Substitutions in a minibinder against a PAS fold-4 domain

The binder covers a largely hydrophobic stretch of β-sheet, along with neighbouring loops, on a PAS fold-4 domain-containing protein from unclassified Betaproteobacteria. Nothing here is measured: every structure and every effect on binding is a prediction.

Target sequence: MPILIVDTEGTLIFYNDPAEVILDQRFEETGEMPADEWSGLFAVADEARNPIAQEDRPMMMALSERKPFSRTVWMRCSHREWRHVSITAFPLVGEGGQFLGAQMIFWEV

Starting binder, 84 residues: SNELEKRIEEIAEAVGEKDPPYGKLFAKIMKELEKKGAADEALDAVENGDFEKFREIVARELGTELDLVLNTLIPLLKDVIANQ

Folding the sequences together gives this model.
């Protein structure tokens, strides 16, 4: 399953091998990125093909509201093809209830 | 099988009534496990209340990256199974 993880500030800290296929990038090459940097790598649009603002994307909503969010979107990285993707983002809570960031799980539909 | 998919959908729908994103998550996990040939084993574990086995199957087939999210999904599954 494609997985992407951010810390409490929205910094991209990890994505796995399946996510590299959809993102068309390797984590070993991108490394960690601030929220405004990695969110700028993607064009994200709603079902009507209207751009989705960064603060309205499921990952950012999971961080700000500390609740899970799910949305189906059109997404692409750089000049690649548009992919129709279901995104579900979850707040990450550690032992003792400590907020750790958020995890996005996403797949083509 | 249609029977397997129907059982999965019933549980996913019941989880989704409590928390819609977790219903979608369960359905997706089971779909990926089905591709790996592990869906029957995993569903049996869930229905028997063996959530340690379910966690092990998910980690084996899909990786450990889901472990923290399973900490929230599993209590929802427990509630759904207890009401059957």
């Amino acid at each position: 399953m494609p997985i992407l993880i951010v810390d409490t500030e929205g910094t991209l800290i990890f994505y796995n091998d399946p996510a590299e296929v959809i993102l068309d990038q390797r984590f070993e090459e991108t490394g960690e990125m601030p929220a405004d940097e990695w969110s700028g790598l993607f064009a994200v649009a709603d079902e009507a093909r209207n751009p989705i603002a960064q603060e309205d994307r499921p990952m950012m909503m999971a961080l700000s509201e500390r609740k899970p969010f799910s949305r189906t979107v059109w997404m692409r990285c750089s000049h690649r093809e548009w992919r129709h993707v279901s995104i579900t983002a979850f707040p990450l809570v550690g032992e003792g209830g400590q907020f750790l960031g958020a995890q996005m799980i996403f797949w083509e539909v | 099988s249609n029977e397997l998919e129907k059982r999965i959908e019933e549980i996913a729908e019941a989880v989704g009534e409590k928390d819609p994103p977790y219903g979608k998550l369960f359905a997706k996990i089971m779909k990926e496990l089905e591709k790996k040939g592990a869906a029957d084993e995993a569903l049996d574990a869930v229905e028997n209340g063996d959530f340690e086995k379910f966690r092990e199957i998910v980690a084996r087939e899909l990786g450990t990256e889901l472990d923290l999210v399973l900490n929230t999904l599993i209590p929802l599954l427990k509630d759904v199974i207890a009401n059957q």

The binder meets this surface with two helices. Helix 2 runs past target P68, S70, F90, W107 and M1, while helix 5 lies against target I3, F14, F90, L92, Q103 and I105. Substitutions are always in the binder. Each variant is built on and compared with the template, the best design up to that point.

Variant 1. K24->Q and E65->Y replace a helix 2 lysine that hydrogen-bonds to target S70 and a helix 5 glutamate that rests on target F14, its backbone bonded to target Q103. With both, the binder is predicted to hold the target about as firmly. Q24 only grazes target S70 and T88, while Y65 lies against target I3 and F14. Both substitutions may be harmless, or their effects may cancel. The template stays.

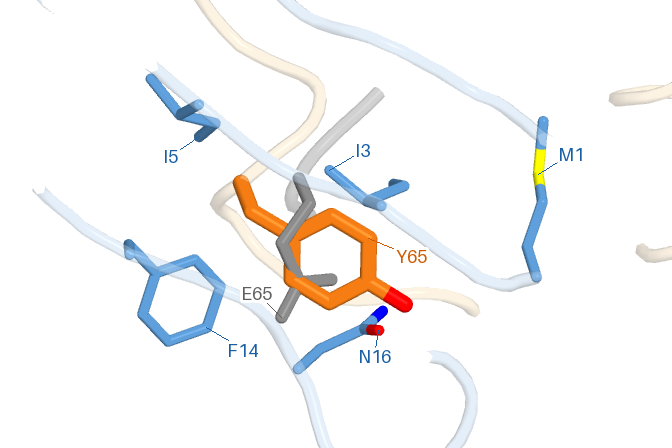
E65->Y near target I3, F14 and N16, with the old side chain gray, the new one orange and target residues blue. These views use one predicted model apiece and draw its polar contacts as dashes; the text follows the consensus of the predictions, so the two can differ.

Variant 2. K24->E reverses the charge of the lysine bonded to target S70. The computed effect is strongly affinity-enhancing. E24 itself hardly reaches target S70 and T88, but binder L68 now meets target L100, and binder N71 hydrogen-bonds to the backbone of target V93. That bond also appears in variant 1, so it is unlikely to be the whole explanation. A more favorable charge may contribute, though the contacts leave this open. This variant becomes the template.

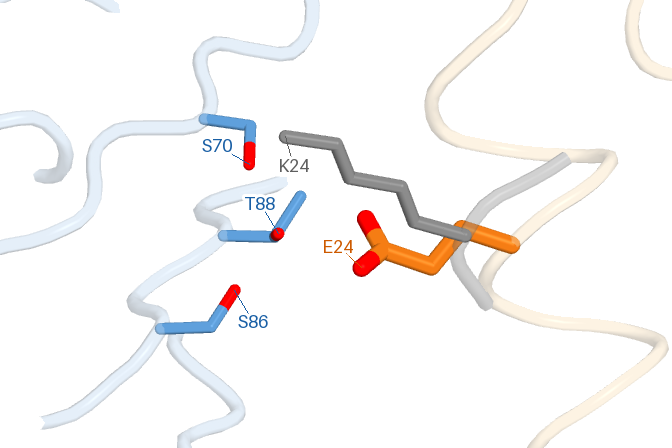
K24->E beside target S70, S86 and T88.

Variant 3. L68->N puts a polar amide in place of the helix 5 leucine lying against target L92 and L100. In the model, this hurts binding. N68 keeps L92 and bonds to the backbone of target V93, but loses L100, and binder N71 gives up its own bond to V93. The new hydrogen bond apparently does not repay the lost leucine-to-leucine packing. The template is unchanged.

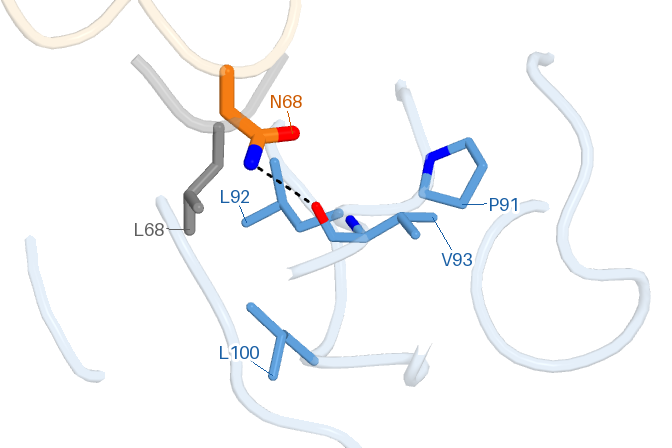
L68->N among target L92, V93 and L100.

Variant 4. L25->P and V69->R alter residues from both helices that converge on target F90. If they were made, binding would probably be severely compromised. The complex cannot be modelled reliably, so the new contacts are unknown. Proline disrupts helices and arginine brings a charge to a nonpolar patch, so either could be responsible. Neither is kept.

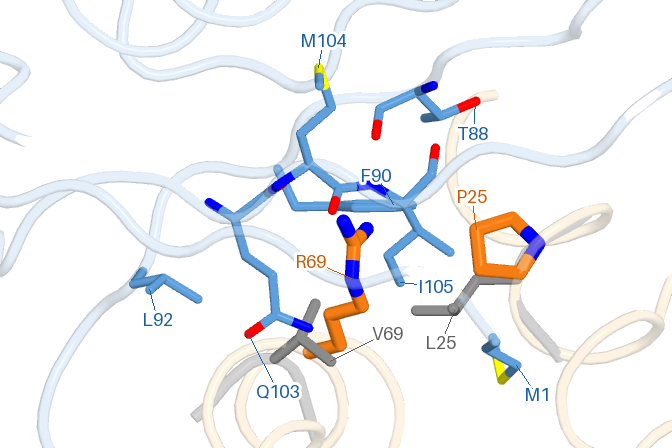
V69->R and L25->P, overlaid on the template's pose, near target T88, F90 and L92.

Variant 5. E32->I and E65->L make two glutamates hydrophobic, one in helix 2 touching target M1 and the other touching target I3 and F14. The thing to know about this pair is that it is predicted to weaken the interaction greatly. No dependable binding arrangement emerges, and the two effects cannot be separated. Hydrophobic neighbours evidently do not guarantee that hydrophobic replacements will suit. The template stays.

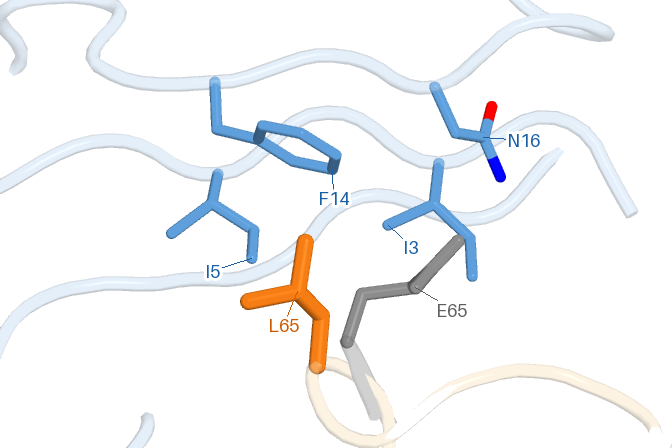
E65->L, superimposed on the template's pose, near target I3, F14 and N16.

Variant 6. V69->T swaps a methyl for a hydroxyl in the valine resting on target F90. With it, the modelled binder holds the target less firmly. T69 still touches F90 and adds a hydrogen bond to target Q103. Because the shape scarcely changes, the likely cost is placing a polar group against the aromatic ring. Valine remains.

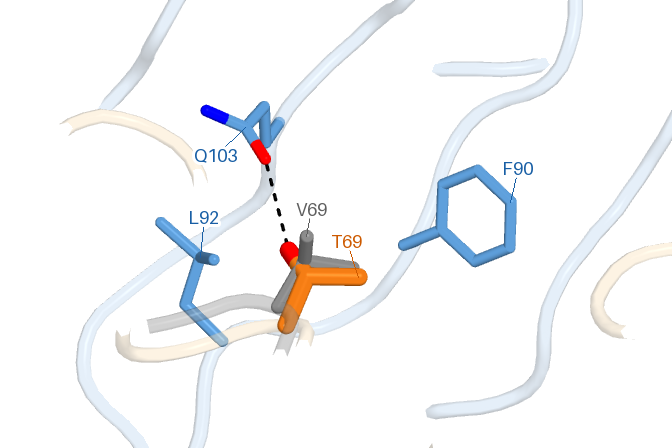
V69->T with target F90, L92 and Q103.

Variant 7. L25->F enlarges the helix 2 leucine on target F90, and E65->K reverses the charge beside target I3 and F14. The pair is predicted to be strongly affinity-reducing. The binder's placement becomes too uncertain to read contacts from. Crowding at F90 and the new positive charge are both plausible causes, and this variant cannot distinguish them. Both are dropped.

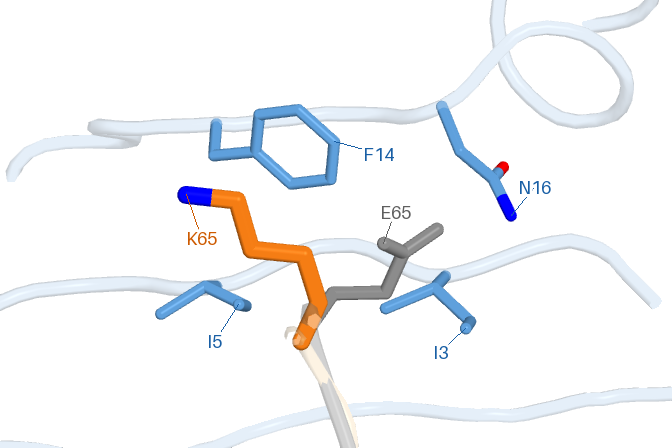
E65->K near target I3, F14 and N16.

Variant 8. P21->V replaces the helix 2 proline that sits against target P68 and F90. Evaluated computationally, it hurts binding badly. V21 keeps both partners and adds target S70, yet binder N71 loses its bond to target V93. Proline's compact ring and fixed backbone may set how the binder seats, which a branched side chain would not reproduce. The template stays.

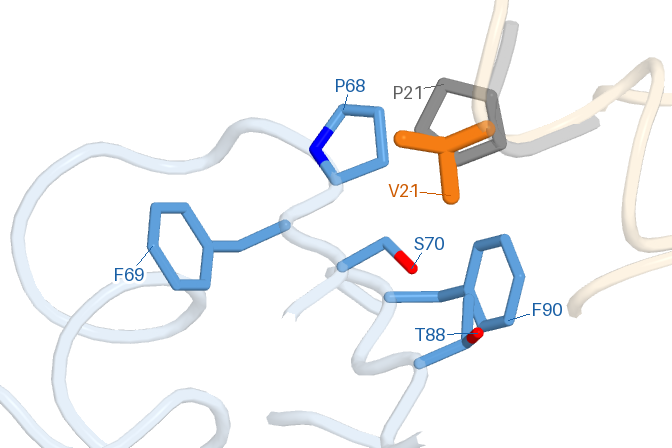
P21->V facing target P68, S70 and F90.

Variant 9. P21->G removes the ring that meets target P68 and F90. If it were made, binding would probably be compromised, though less than with valine. G21 only brushes target P68, T88 and F90, while binder D19 comes against P68. Lost packing and a looser backbone are the likely costs, consistent with a site that favors proline's particular shape. Proline remains.

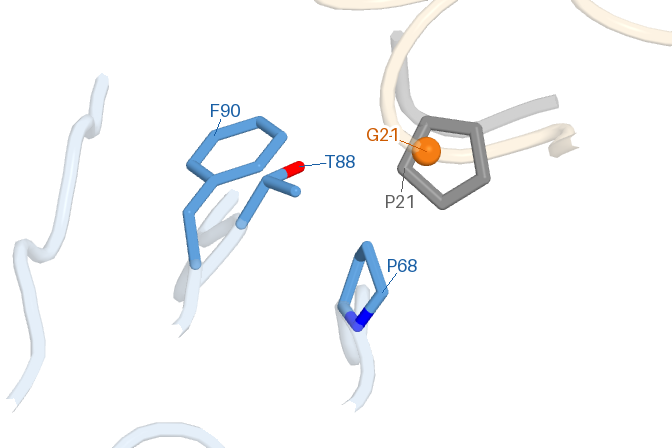
P21->G near target P68, T88 and F90.

Variant 10. E24->F and K28->R change two helix 2 residues, the glutamate skimming target S70 and T88 and the lysine lying against target W107. Together they are expected to weaken the interaction greatly. F24 contacts target S70 and R28 reaches target M1 as well as W107, but binder P21 leaves target F90, L68 leaves target L100, and N71 loses target V93. The bulkier pair may shift the binder, and losing the charge at 24 may also matter. Neither is kept.

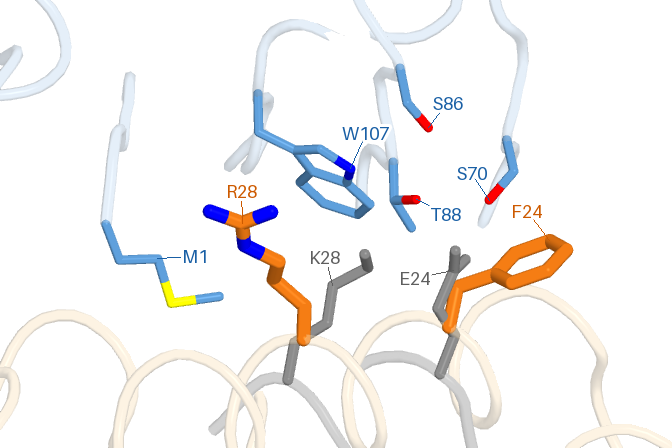
K28->R and E24->F with target M1, S70, T88 and W107.

Variant 11. L66->F enlarges the helix 5 leucine that contacts target I3. With it, the binder is predicted to hold the target just as firmly. F66 touches target M1 as well as I3, while binder E65 loses I3. There seems to be room for a larger hydrophobic group here, but no net reward. The template stays.

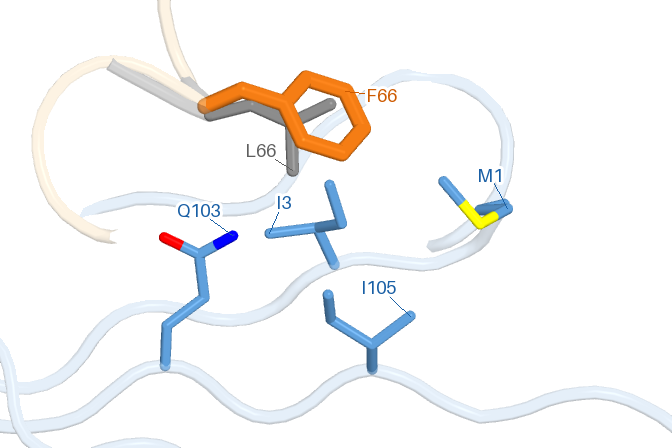
L66->F beside target M1, I3 and I105.

Variant 12. K28->D and V69->I replace the lysine against target W107 and the valine against target F90. The modelled effect is strongly affinity-enhancing. D28 hydrogen-bonds to W107, and I69 spans target F90 and L92. Binder E32 also gains W107, and binder L66 gains target M1. A carboxylate suits tryptophan's ring NH, and isoleucine's extra carbon plausibly fills hydrophobic space, but neither can be credited separately. Both enter the template.

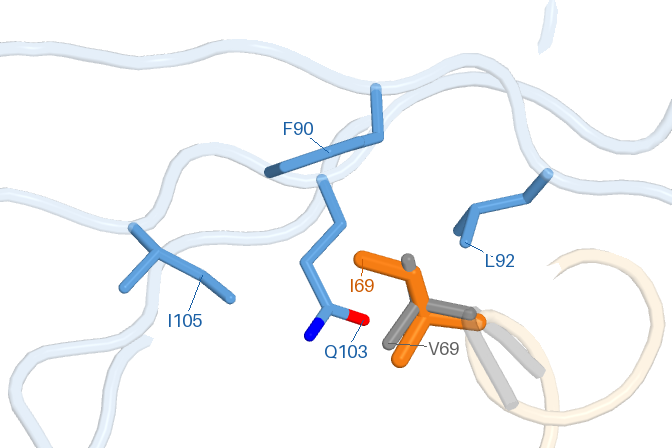
V69->I with target F90, L92 and I105.

Variant 13. E32->F and E65->K replace the glutamate touching target M1 and W107 and the one on target I3 and F14, which in this template also hydrogen-bonds to target N16. By prediction, the pair hurts binding severely. No trustworthy complex results. Two negative charges disappear and a positive one arrives, but which change matters is unresolved here. The template is unchanged.

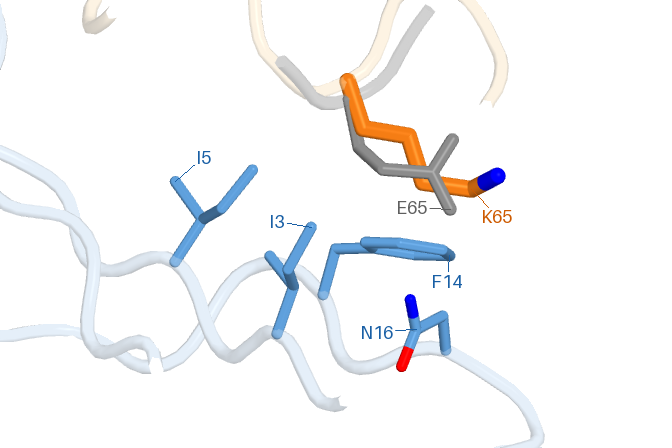
E65->K, overlaid on the template's pose, near target I3, F14 and N16.

Variant 14. E65->K alone replaces the glutamate that contacts target I3, F14 and N16. If it were made, binding would probably be severely compromised. Again the binder cannot be placed with confidence. This substitution could by itself account for variants 7 and 13, which therefore say little about L25->F or E32->F. Since the tyrosine variant is tolerated, positive charge is a likelier problem than simply losing the carboxylate. Glutamate remains.

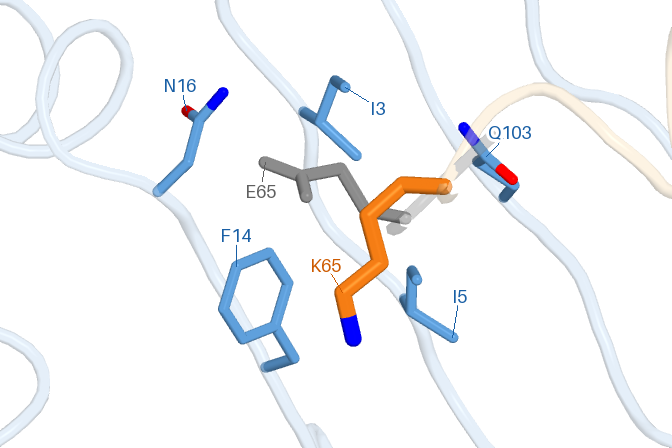
E65->K among target I3, F14, N16 and Q103.

Variant 15. E32->K reverses the charge beside target M1 and W107, and L68->Y enlarges the leucine against target L92 and L100. What matters about the pair is that it is predicted to weaken the interaction sharply. The model gives no reliable contacts. Tyrosine may be too large for the leucine's niche, or lysine unwelcome at 32, but neither is tested alone. Both are dropped.

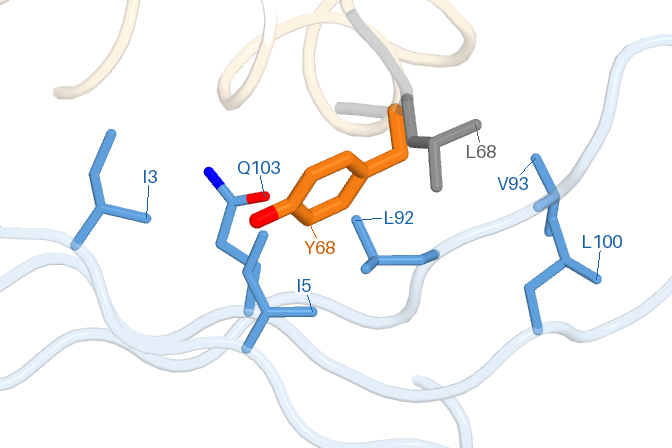
L68->Y, superimposed on the template's pose, near target L92, V93 and L100.

Variant 16. N71->Y replaces the helix 5 asparagine bonded to the backbone of target V93. With it, the binder is computed to hold the target less firmly. Y71 leans on target E95 instead. A short amide can pair with exposed backbone, and a ring against a charged loop residue is probably a poor exchange. The template stays.

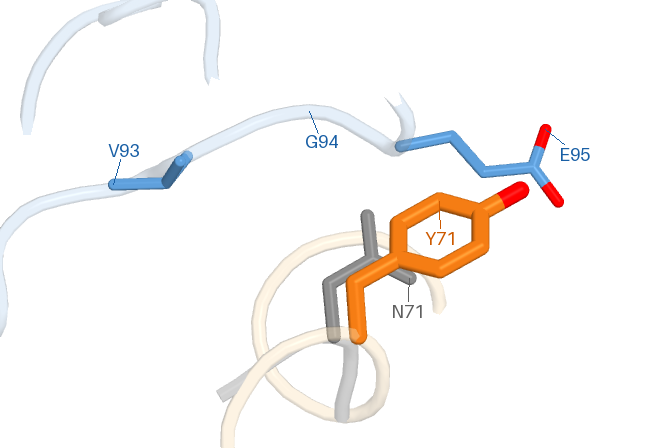
N71->Y along target V93, G94 and E95.

Variant 17. D28->N and E65->V remove the carboxylates bonded to target W107 and N16, respectively. The predicted effect is strongly affinity-reducing. N28 still touches W107 and V65 still touches target I3 and F14, but both hydrogen bonds vanish, as does that of binder N71 to target V93. Binder E24 gains bonds to target S70, S86 and T88, apparently without compensating. Lost bonds, lost charge or valine's poor fit in a helix could each contribute. Neither substitution is kept.

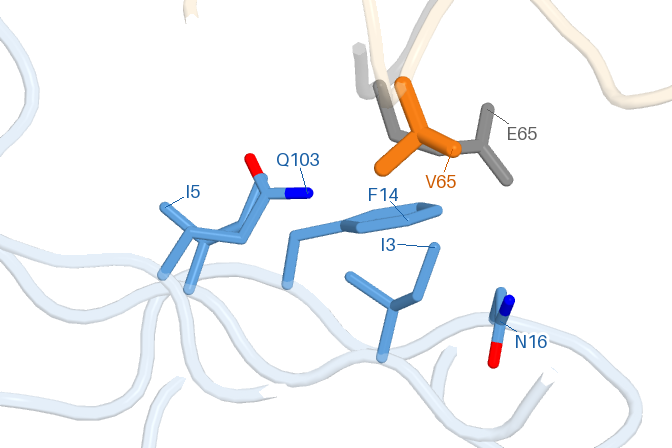
E65->V near target I3, F14 and N16.

The best design is variant 12, carrying K24->E, K28->D and V69->I. Its interface is modelled with confidence, and it is predicted to bind far better than the starting binder.

Final sequence: SNELEKRIEEIAEAVGEKDPPYGELFADIMKELEKKGAADEALDAVENGDFEKFREIVARELGTELDLILNTLIPLLKDVIANQ

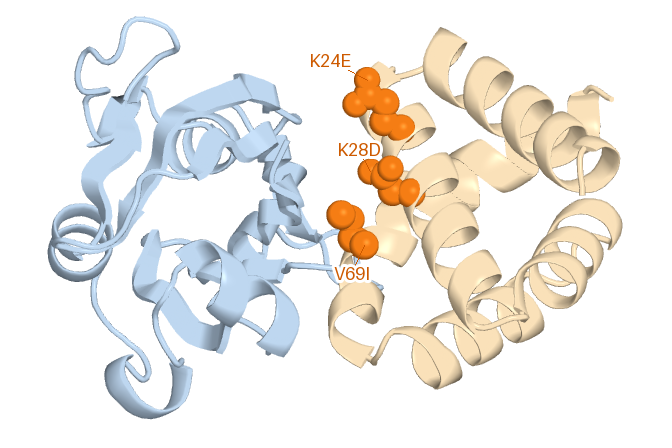
The final complex, with the target pale blue, the binder pale orange and side chains that differ from the start as orange spheres.

The predictions favor a hydrophobic centre on target F90, L92 and L100, covered by binder P21, Y22, L25, L68 and I69. Position 21 favors proline, 68 leucine, and 69 an aliphatic side chain, with isoleucine in the best design. Leucine and phenylalanine serve about equally at 66, beside target M1 and I3.

Around that centre, the predictions favor acidic or short polar side chains: E24 near target S70, D28 at target W107, E65 at target F14 and N16, and N71 at the backbone of target V93. Binder E32 is retained beside target M1 and W107, although it is never varied alone. They argue against lysine at 24 or 65, tyrosine at 71, valine or glycine at 21, and trading hydrophobic packing at 68 or 69 for a hydrogen bond.